# A nanobody against a Glutamicibacter isomerase-domain protein

The surface this nanobody covers is a helical stretch rich in phenylalanine and other nonpolar side chains, together with nearby proline-containing loops. It belongs to a mycothiol-dependent maleylpyruvate isomerase metal-binding domain-containing protein from Glutamicibacter. All structures and binding effects here are computed, not measured in a laboratory.

Target sequence: MRRIPAHEIWPMVHAERLALIDDLETLDAASWEVPSLCAGWSVHDVAAHLADNARTTFFRLFIAMAKAGFSLDRQNDNGVAEMKASAPEGTLQKLVEVAALRCTPPVPVASRLVEEIAHGEDIRRAVGLQRSYPKKALEPAIRYQAATPQGVGGAKELASKVQLCSQDGTFRLGIGPQIVGSRLELLMLLSGRGEHATGLSGPGMALVRQGA

Starting nanobody: QVQLVESGGGLVQPGGSLRLSCAASGFSKEDISRSVMGWFRQAPGQGLEAVAAILGGGGSTYYADSVKGRFTISRDNSKNTLYLQMNSLRAEDTAVYYCAALVFLSPESFEFEFYWGQGTLVTVSS

Backbone model:
Amino acid sequence: MRRIPAHEIWPMVHAERLALIDDLETLDAASWEVPSLCAGWSVHDVAAHLADNARTTFFRLFIAMAKAGFSLDRQNDNGVAEMKASAPEGTLQKLVEVAALRCTPPVPVASRLVEEIAHGEDIRRAVGLQRSYPKKALEPAIRYQAATPQGVGGAKELASKVQLCSQDGTFRLGIGPQIVGSRLELLMLLSGRGEHATGLSGPGMALVRQGA
Amino acid sequence: QVQLVESGGGLVQPGGSLRLSCAASGFSKEDISRSVMGWFRQAPGQGLEAVAAILGGGGSTYYADSVKGRFTISRDNSKNTLYLQMNSLRAEDTAVYYCAALVFLSPESFEFEFYWGQGTLVTVSS
Repeated sequence: MRRIPAHEIWPMVHAERLALIDDLETLDAASWEVPSLCAGWSVHDVAAHLADNARTTFFRLFIAMAKAGFSLDRQNDNGVAEMKASAPEGTLQKLVEVAALRCTPPVPVASRLVEEIAHGEDIRRAVGLQRSYPKKALEPAIRYQAATPQGVGGAKELASKVQLCSQDGTFRLGIGPQIVGSRLELLMLLSGRGEHATGLSGPGMALVRQGA
Repeated sequence: QVQLVESGGGLVQPGGSLRLSCAASGFSKEDISRSVMGWFRQAPGQGLEAVAAILGGGGSTYYADSVKGRFTISRDNSKNTLYLQMNSLRAEDTAVYYCAALVFLSPESFEFEFYWGQGTLVTVSS
């Protein structure tokens, strides 16, 4: 099992950005202000967060963390406030402007793909939209979250105790009691959104923990 | 133990120069390659201002607009030392200058630490 190169991941990140922009263009102004699946953030806030993520260089992170007193949550909230326009159209324009960027902290590019898919679902599920994601995008996102400690937003601890299995039987990760579901729902489970994940089954569900 | 220690501050006349140093200790070589180091300053009664930063691998730098062309950040990895060359100093450059580092502890995940120095006072006055 080997890591997919960054030059293969970035097109998938960009495709997810463009797909979300298309979905957001269909929403009325009221839909932008409903609560997302991300606690404390509206759909509008999540969109602003993704715009901030897309422009975040290592220098920007350094400066933002210093100013936020080294709280990642406060840094994220500050980035939302900076990128959130007064009207949805302004925020949507900022998403368009950053859509092609390849800015990232010094972590695997698959982390950028997780941000787009998981936060994309934070929006889509809140407003009744659906998207079919490519398997080739979901699998590296799952592998990244399975290797990332819970304390920094992943689920390495759970993933070390279970075998994750796709419903179609073509994707398996890990050793242990099985958790079976679609690739998307497995990713949602591994991304701290287990309470919103549906269609998961198998003996490994006994090991699933609340929170994260 | 990881530490950042600043030196080189002092009193200087407008138009003068100073060179600040920040000695870094306790970092691994791998951690340095995944780091950014830089300088912040705080004048009396003012908020914290980013001055300049440099990537641990070298090459890329950042400067605030207020100091571009006058200040130069550099890093000597053989000595684990960060420098800020400050030229054409003005009264508004008077501040306590802090060295800082953001270090990612793993190439595989979003695990990091942030370190501060104690600060060194720069006073630009006739």

Each variant is built on and compared with the template, the best design so far. Substitutions are always in the binder, and numbering runs sequentially along each chain rather than following an antibody scheme.

## The binder loops over the aromatic helix

Problem: If we introduce proline in place of Leu102, should we expect the binder to improve?

Solution: No, expect a large decline. Leu102, in CDR3, rests against the target's Phe58, Leu61 and Phe62, and with proline no reliable complex emerges. Proline reaches less far and restricts the backbone, so it may both withdraw packing and distort the loop.

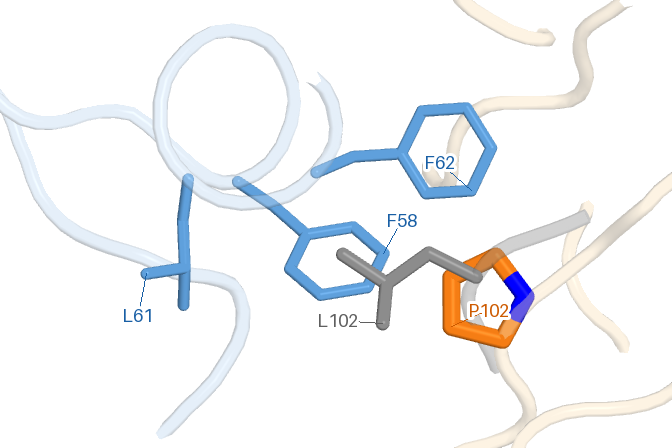
Proline (new, orange) in place of Leu102 (old, gray), with target Phe58, Leu61 and Phe62 in blue. Throughout, dashed lines are the polar contacts of just the one model drawn; a bond that most other predictions lack is treated as absent in the text.

Problem: Should we expect isoleucine in place of Val36 and arginine in place of Leu55 to leave binding intact, or change it?

Solution: Change it, with a predicted improvement, and this variant becomes the template. Position 36 in CDR1 still meets target Phe58, Phe59 and Phe62, and position 55 in CDR2 still meets the first two. Isoleucine may fill the space better, and arginine can lie favorably against aromatic rings, but this variant cannot separate their effects.

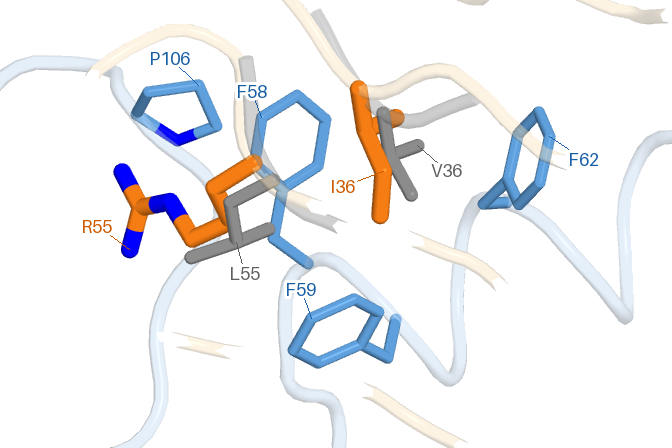
Isoleucine in place of Val36 and arginine in place of Leu55, with target Phe58, Phe59 and Phe62.

## CDR3 at the target's loops, and the CDR2 edge

Problem: Up, down or flat: how does isoleucine in place of Pro107 affect predicted binding?

Solution: Sharply down. Pro107, in CDR3, only grazes target Arg3, Val107 and Pro108. Isoleucine still brushes the last two, but binder Phe104 loses contact with target Pro105. The proline probably matters by shaping the loop.

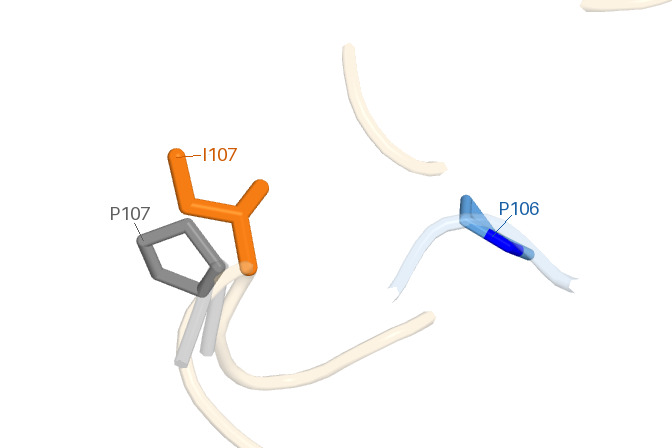
Isoleucine in place of Pro107, with target Pro106.

Problem: With leucine in place of Glu108 and glycine in place of Ser109, should we expect improvement?

Solution: No, expect a steep decline. In the template's CDR3, Glu108 forms a salt bridge with target Arg3, and Ser109 sits against target Thr148. The variant cannot be placed with confidence, perhaps because of the lost charge, the added flexibility or both.

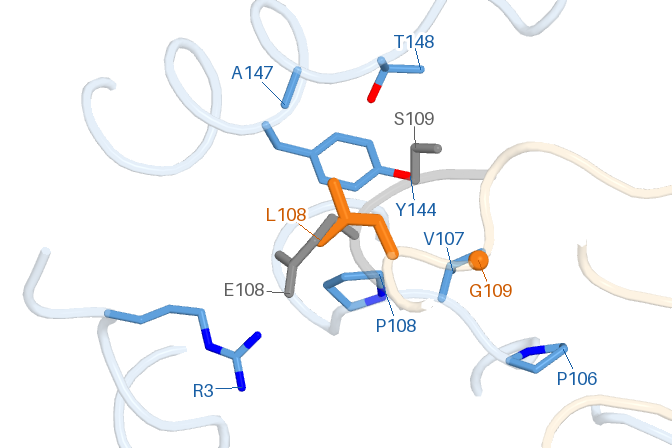
Leucine in place of Glu108 and glycine in place of Ser109, with target Arg3 and Thr148.

Problem: Should glycine in place of Ser109, on its own, leave binding intact or change it?

Solution: Change it, and the prediction is much worse. Even with Glu108 retained, no dependable complex forms in the model. This template seems to need either serine's contact with target Thr148 or its less flexible backbone.

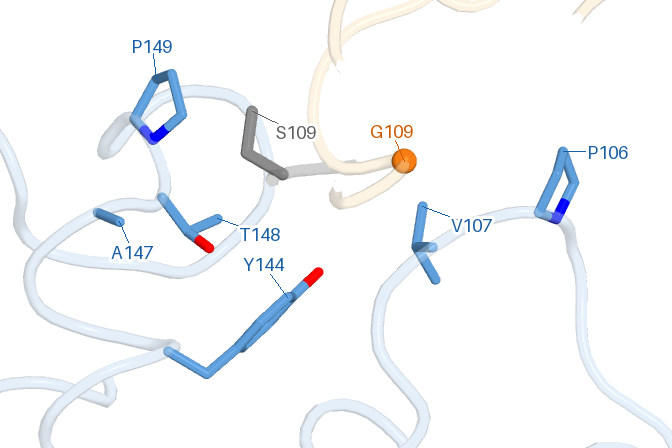
Glycine in place of Ser109, overlaid on the template's pose, with target Tyr144 and Thr148.

Problem: Does predicted binding go up, go down or stay flat with tryptophan in place of Leu102 and tyrosine in place of Phe110?

Solution: Down. Tryptophan keeps leucine's partners and adds target Met65. Tyrosine retains a backbone hydrogen bond to target Tyr144 but trades the target's Leu61 and Leu72 for Val152. Binder Leu48 and Phe114 also leave target Ala66, and binder Phe104 leaves target Leu61, suggesting that the added bulk shifts the fit.

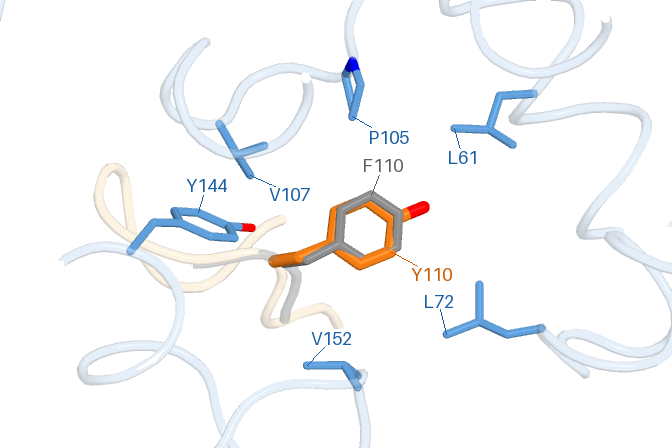
Tyrosine in place of Phe110, with target Leu61, Leu72, Tyr144 and Val152.

Problem: If we introduce leucine in place of Arg55 and histidine in place of Ser109, should the binder improve?

Solution: No, expect a severe decline. Arg55 lies on target Phe58 and Phe59, and Ser109 on target Thr148, but the variant has no trustworthy placement. Histidine may crowd the target loop, although either substitution could contribute.

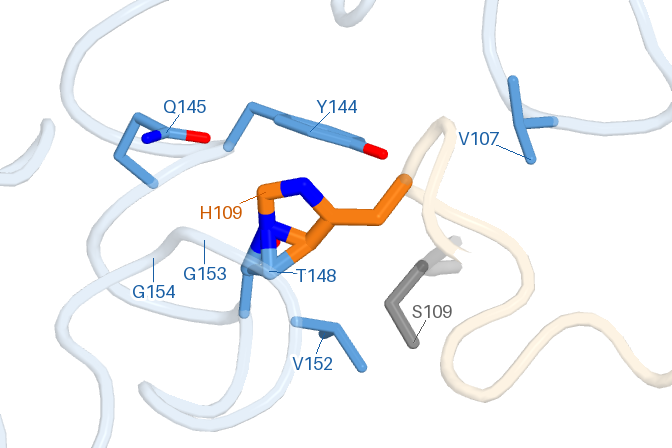
Histidine in place of Ser109, with target Tyr144, Thr148 and Val152.

Problem: Should leucine in place of Arg55, alone, preserve binding or change it?

Solution: Change it, with a predicted decline. Both side chains touch target Phe58 and Phe59, so the contacts do not explain the difference. The reversal does show that arginine contributes in its own right, and the template keeps it.

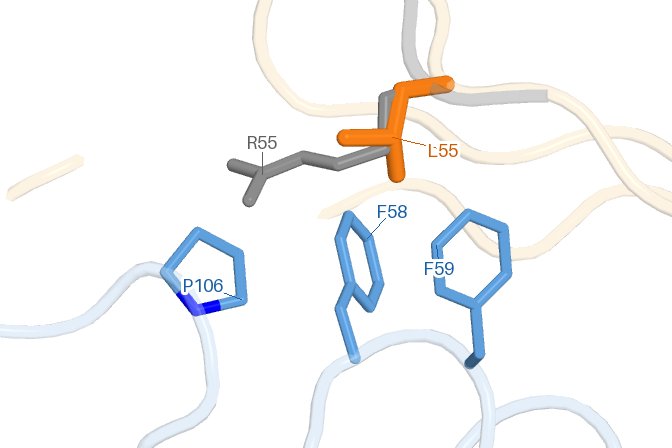
Leucine in place of Arg55, with target Phe58, Phe59 and Pro106.

## The far end of CDR3

Problem: Up, down or flat: how does predicted binding respond to glycine in place of Ser109, aspartate in place of Glu111 and glycine in place of Phe114?

Solution: Up, and all three enter the template. Gly109 only skims the target around Thr148, while Asp111 keeps target Pro149 and gains a salt bridge to target Lys156. Position 114 gives up packing against target Phe62, Met65, Ala66 and Phe70. Binder Leu102 now reaches that Phe70, though it and binder Phe104 lose target Phe58. Since Gly109 alone fares badly, its effect appears to depend on its companions, perhaps through a resettling of the loop.

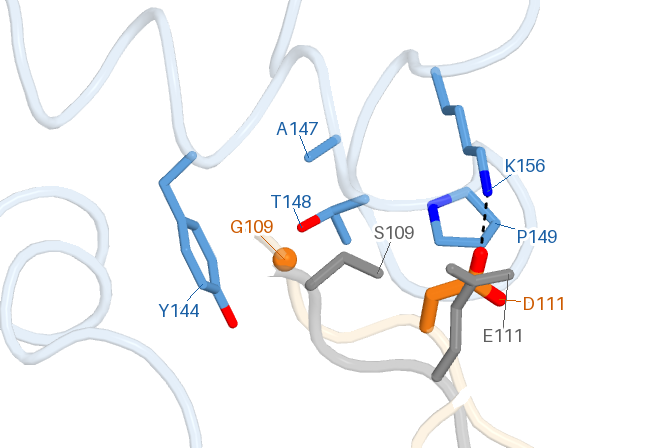
Glycine in place of Ser109 and aspartate in place of Glu111, with target Thr148, Pro149 and Lys156.

Problem: If we put phenylalanine in place of Gly114, should we expect improvement?

Solution: No, expect a large loss. Glycine hardly reaches target Phe70, yet restoring the ring leaves no credible complex. Gly114 therefore matters alongside Gly109 and Asp111, possibly by giving this version of the loop room to turn.

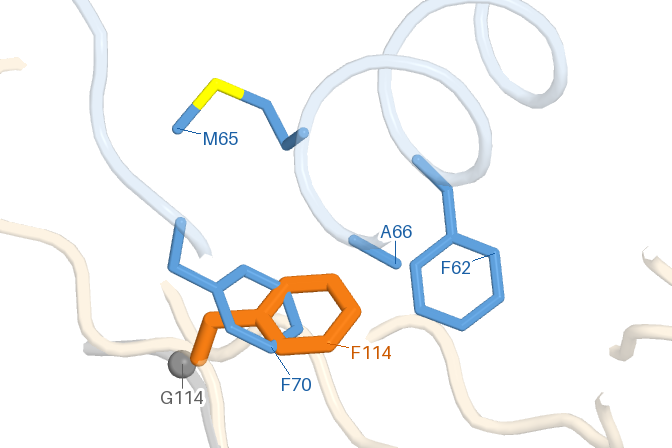
Phenylalanine in place of Gly114, overlaid on the template's pose, with target Phe62, Met65, Ala66 and Phe70.

## The face around CDR1 and CDR2

Problem: Should arginine in place of Ile36 and lysine in place of Ala53 leave binding intact, or change it?

Solution: Change it, with a far worse prediction. Both template residues press against target Phe59 and Phe62, and the variant finds no convincing fit. Two long, positively charged side chains are probably hard to bury against these rings.

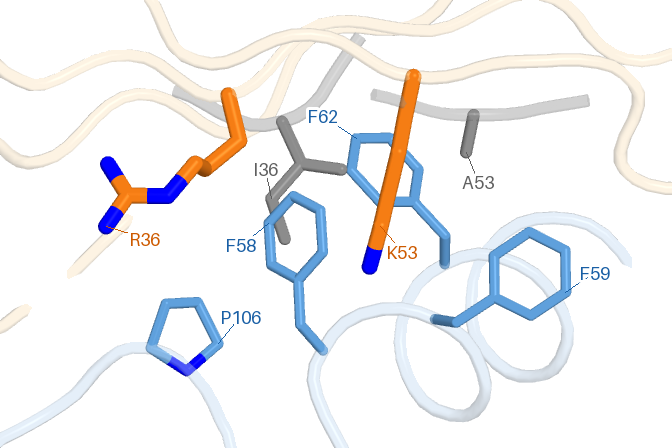
Arginine in place of Ile36 and lysine in place of Ala53, with target Phe58, Phe59 and Phe62.

Problem: Is predicted binding up, down or flat with valine in place of Ser60, arginine in place of Tyr62 and leucine in place of Gly114?

Solution: Far down, with no reliable bound structure. In the template's CDR2, Ser60 touches target Phe59, and Tyr62 covers target Phe59 and Ile63. Losing that aromatic cover could hurt, as could filling position 114, but no single substitution can be blamed.

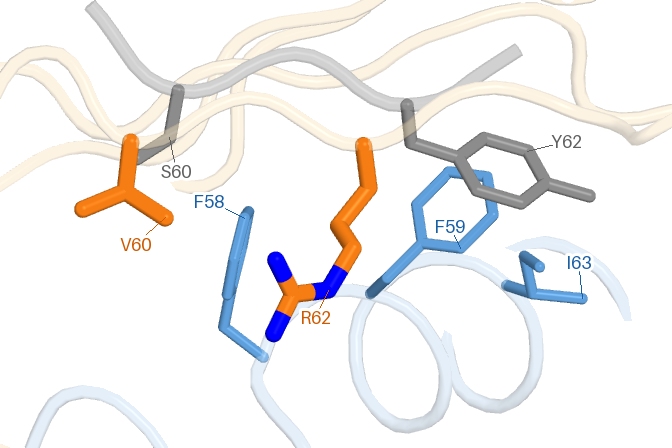
Arginine in place of Tyr62 and valine in place of Ser60, with target Phe58, Phe59 and Ile63.

## CDR3 between the helix and the loops

Problem: If we introduce methionine in place of Leu102, should the binder improve?

Solution: No, expect no meaningful change, so leucine stays. It meets target Phe62 and Phe70 here, and methionine adds target Phe58, Leu61 and Met65. Both are nonpolar and similar in size, and the wider reach brings no evident benefit.

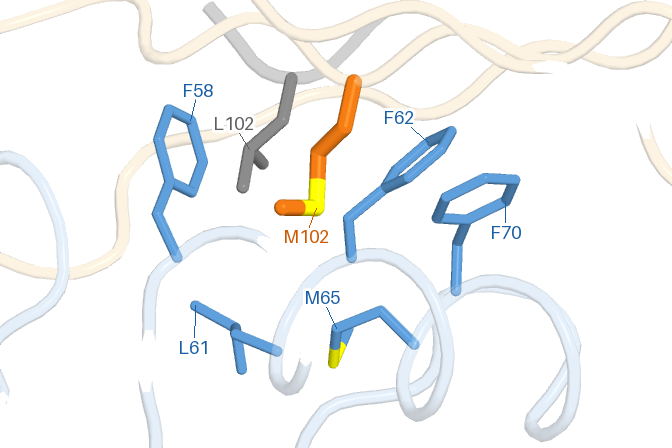
Methionine in place of Leu102, with target Phe58, Leu61, Phe62, Met65 and Phe70.

Problem: Should tyrosine in place of Gly109, glutamate in place of Asp111 and phenylalanine in place of Gly114 preserve binding or change it?

Solution: Change it, with a large predicted loss. Tyrosine hydrogen-bonds to the backbone of target Ala147, and Phe114 regains its helix contacts. However, the salt bridge to target Lys156 disappears, and binder Leu102 loses target Phe70. Those losses, or strain in the loop, may outweigh the gains.

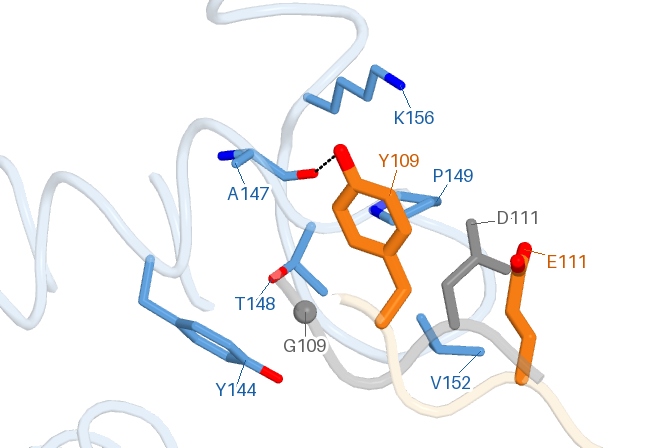
Tyrosine in place of Gly109 and glutamate in place of Asp111, with target Ala147, Pro149 and Lys156.

Problem: Up, down or flat: where does predicted binding go with leucine in place of Arg55, glutamine in place of Leu102 and histidine in place of Gly109?

Solution: Steeply down, and the variant's placement is uncertain. It removes the favored arginine from target Phe58 and Phe59, brings a polar amide toward target Phe62 and Phe70, and adds bulk near target Thr148. Any of these could contribute.

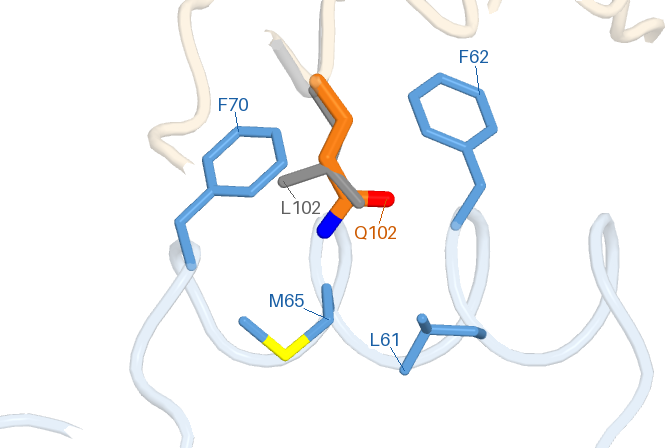
Glutamine in place of Leu102, overlaid on the template's pose, with target Phe62 and Phe70.

Problem: With leucine in place of Phe112, should we expect the binder to improve?

Solution: Yes, improvement is expected, and this becomes the template. Leucine keeps target Met65 and releases target Val152. Meanwhile binder Leu102, Phe104 and Glu108 gain contact with target Leu61, Phe58 and Thr148, respectively. The smaller side chain may let its neighbors settle closer.

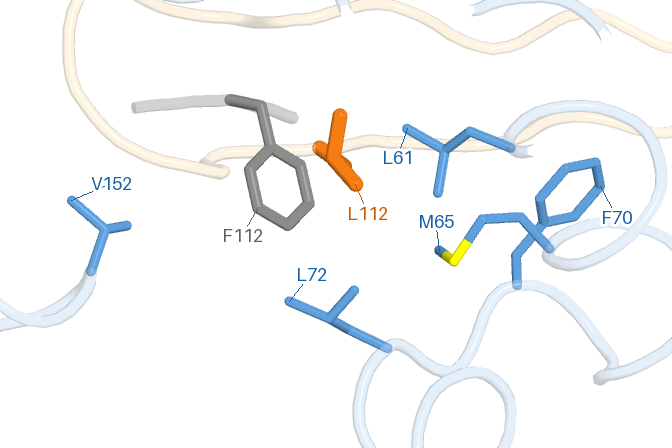
Leucine in place of Phe112, with target Leu61, Met65 and Val152.

Problem: Should leucine in place of Glu108, alanine in place of Phe110 and phenylalanine in place of Gly114 leave binding intact, or change it?

Solution: Change it, with a much poorer prediction and no dependable complex. In the template, Glu108 touches target Thr148, and Phe110 nestles among target Leu61, Leu72, Pro105, Val107 and Arg112. Alanine would probably leave a cavity, but Phe114 alone harms an earlier template, so the cause is unresolved.

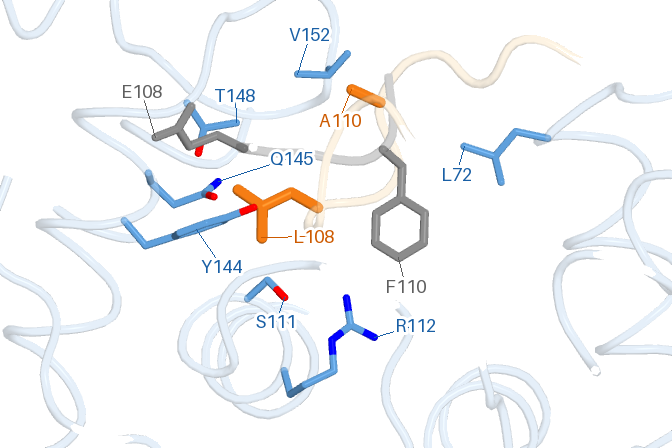
Leucine in place of Glu108 and alanine in place of Phe110, overlaid on the template's pose, with target Leu72, Arg112 and Thr148.

Problem: Up, down or flat: how does methionine in place of Leu102 affect predicted binding now that the template carries Leu112?

Solution: Flat, and leucine again stays. It already touches target Leu61, Phe62, Met65 and Phe70, and methionine adds only target Phe58. Either side chain seems to fill this site adequately.

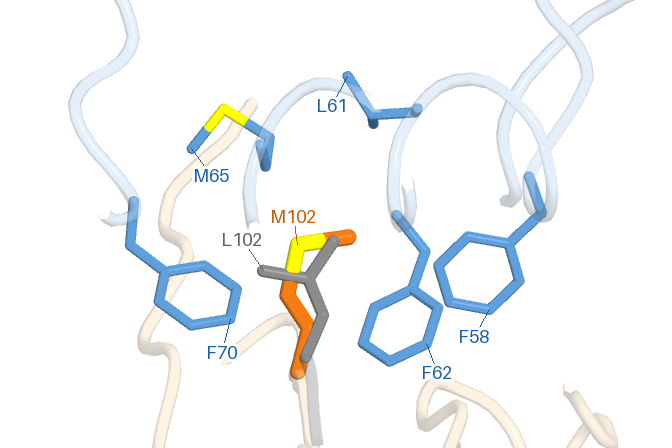
Methionine in place of Leu102, with target Phe58, Phe62 and Phe70.

## The whole interface

The best design is predicted to bind far better than the starting nanobody, with a confidently modelled interface. It carries forward Ile36, Arg55, Gly109, Asp111, Leu112 and Gly114.

Final sequence: QVQLVESGGGLVQPGGSLRLSCAASGFSKEDISRSIMGWFRQAPGQGLEAVAAIRGGGGSTYYADSVKGRFTISRDNSKNTLYLQMNSLRAEDTAVYYCAALVFLSPEGFDLEGYWGQGTLVTVSS

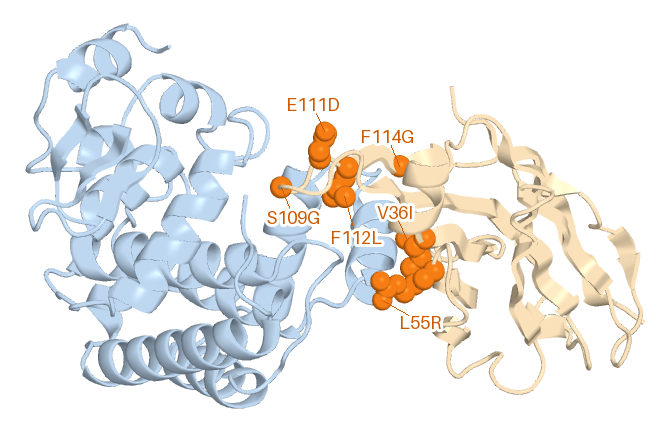
The final complex, with the target pale blue, the binder pale orange and side chains that differ from the start as orange spheres.

The predictions favor a mostly nonpolar cover for the target's helix, from Phe58 to Ala66, and for the adjoining Phe70. Binder Ile36, Ala53, Tyr62 and Phe104 supply it, along with framework Phe40 and Trp116. Binder position 102 suits leucine or methionine, 55 does better with arginine than leucine, and 112 with leucine than phenylalanine.

Toward the target's loops, the predictions favor keeping binder Pro107, with Phe110 in its largely nonpolar pocket. Binder Gly109, Asp111 and Gly114 are best carried as a set. In the final model, Gly109 makes a backbone hydrogen bond to target Tyr144, while Asp111 touches target Val152 and no longer shows its salt bridge.

The predictions argue against proline at binder position 102, paired positive charges at 36 and 53, and bulk at 109 or 114 once the glycines are in place, although several of these are seen only in combination. Extra contacts alone do not assure better predicted binding, and this target seems to reward a CDR3 that fits as a whole.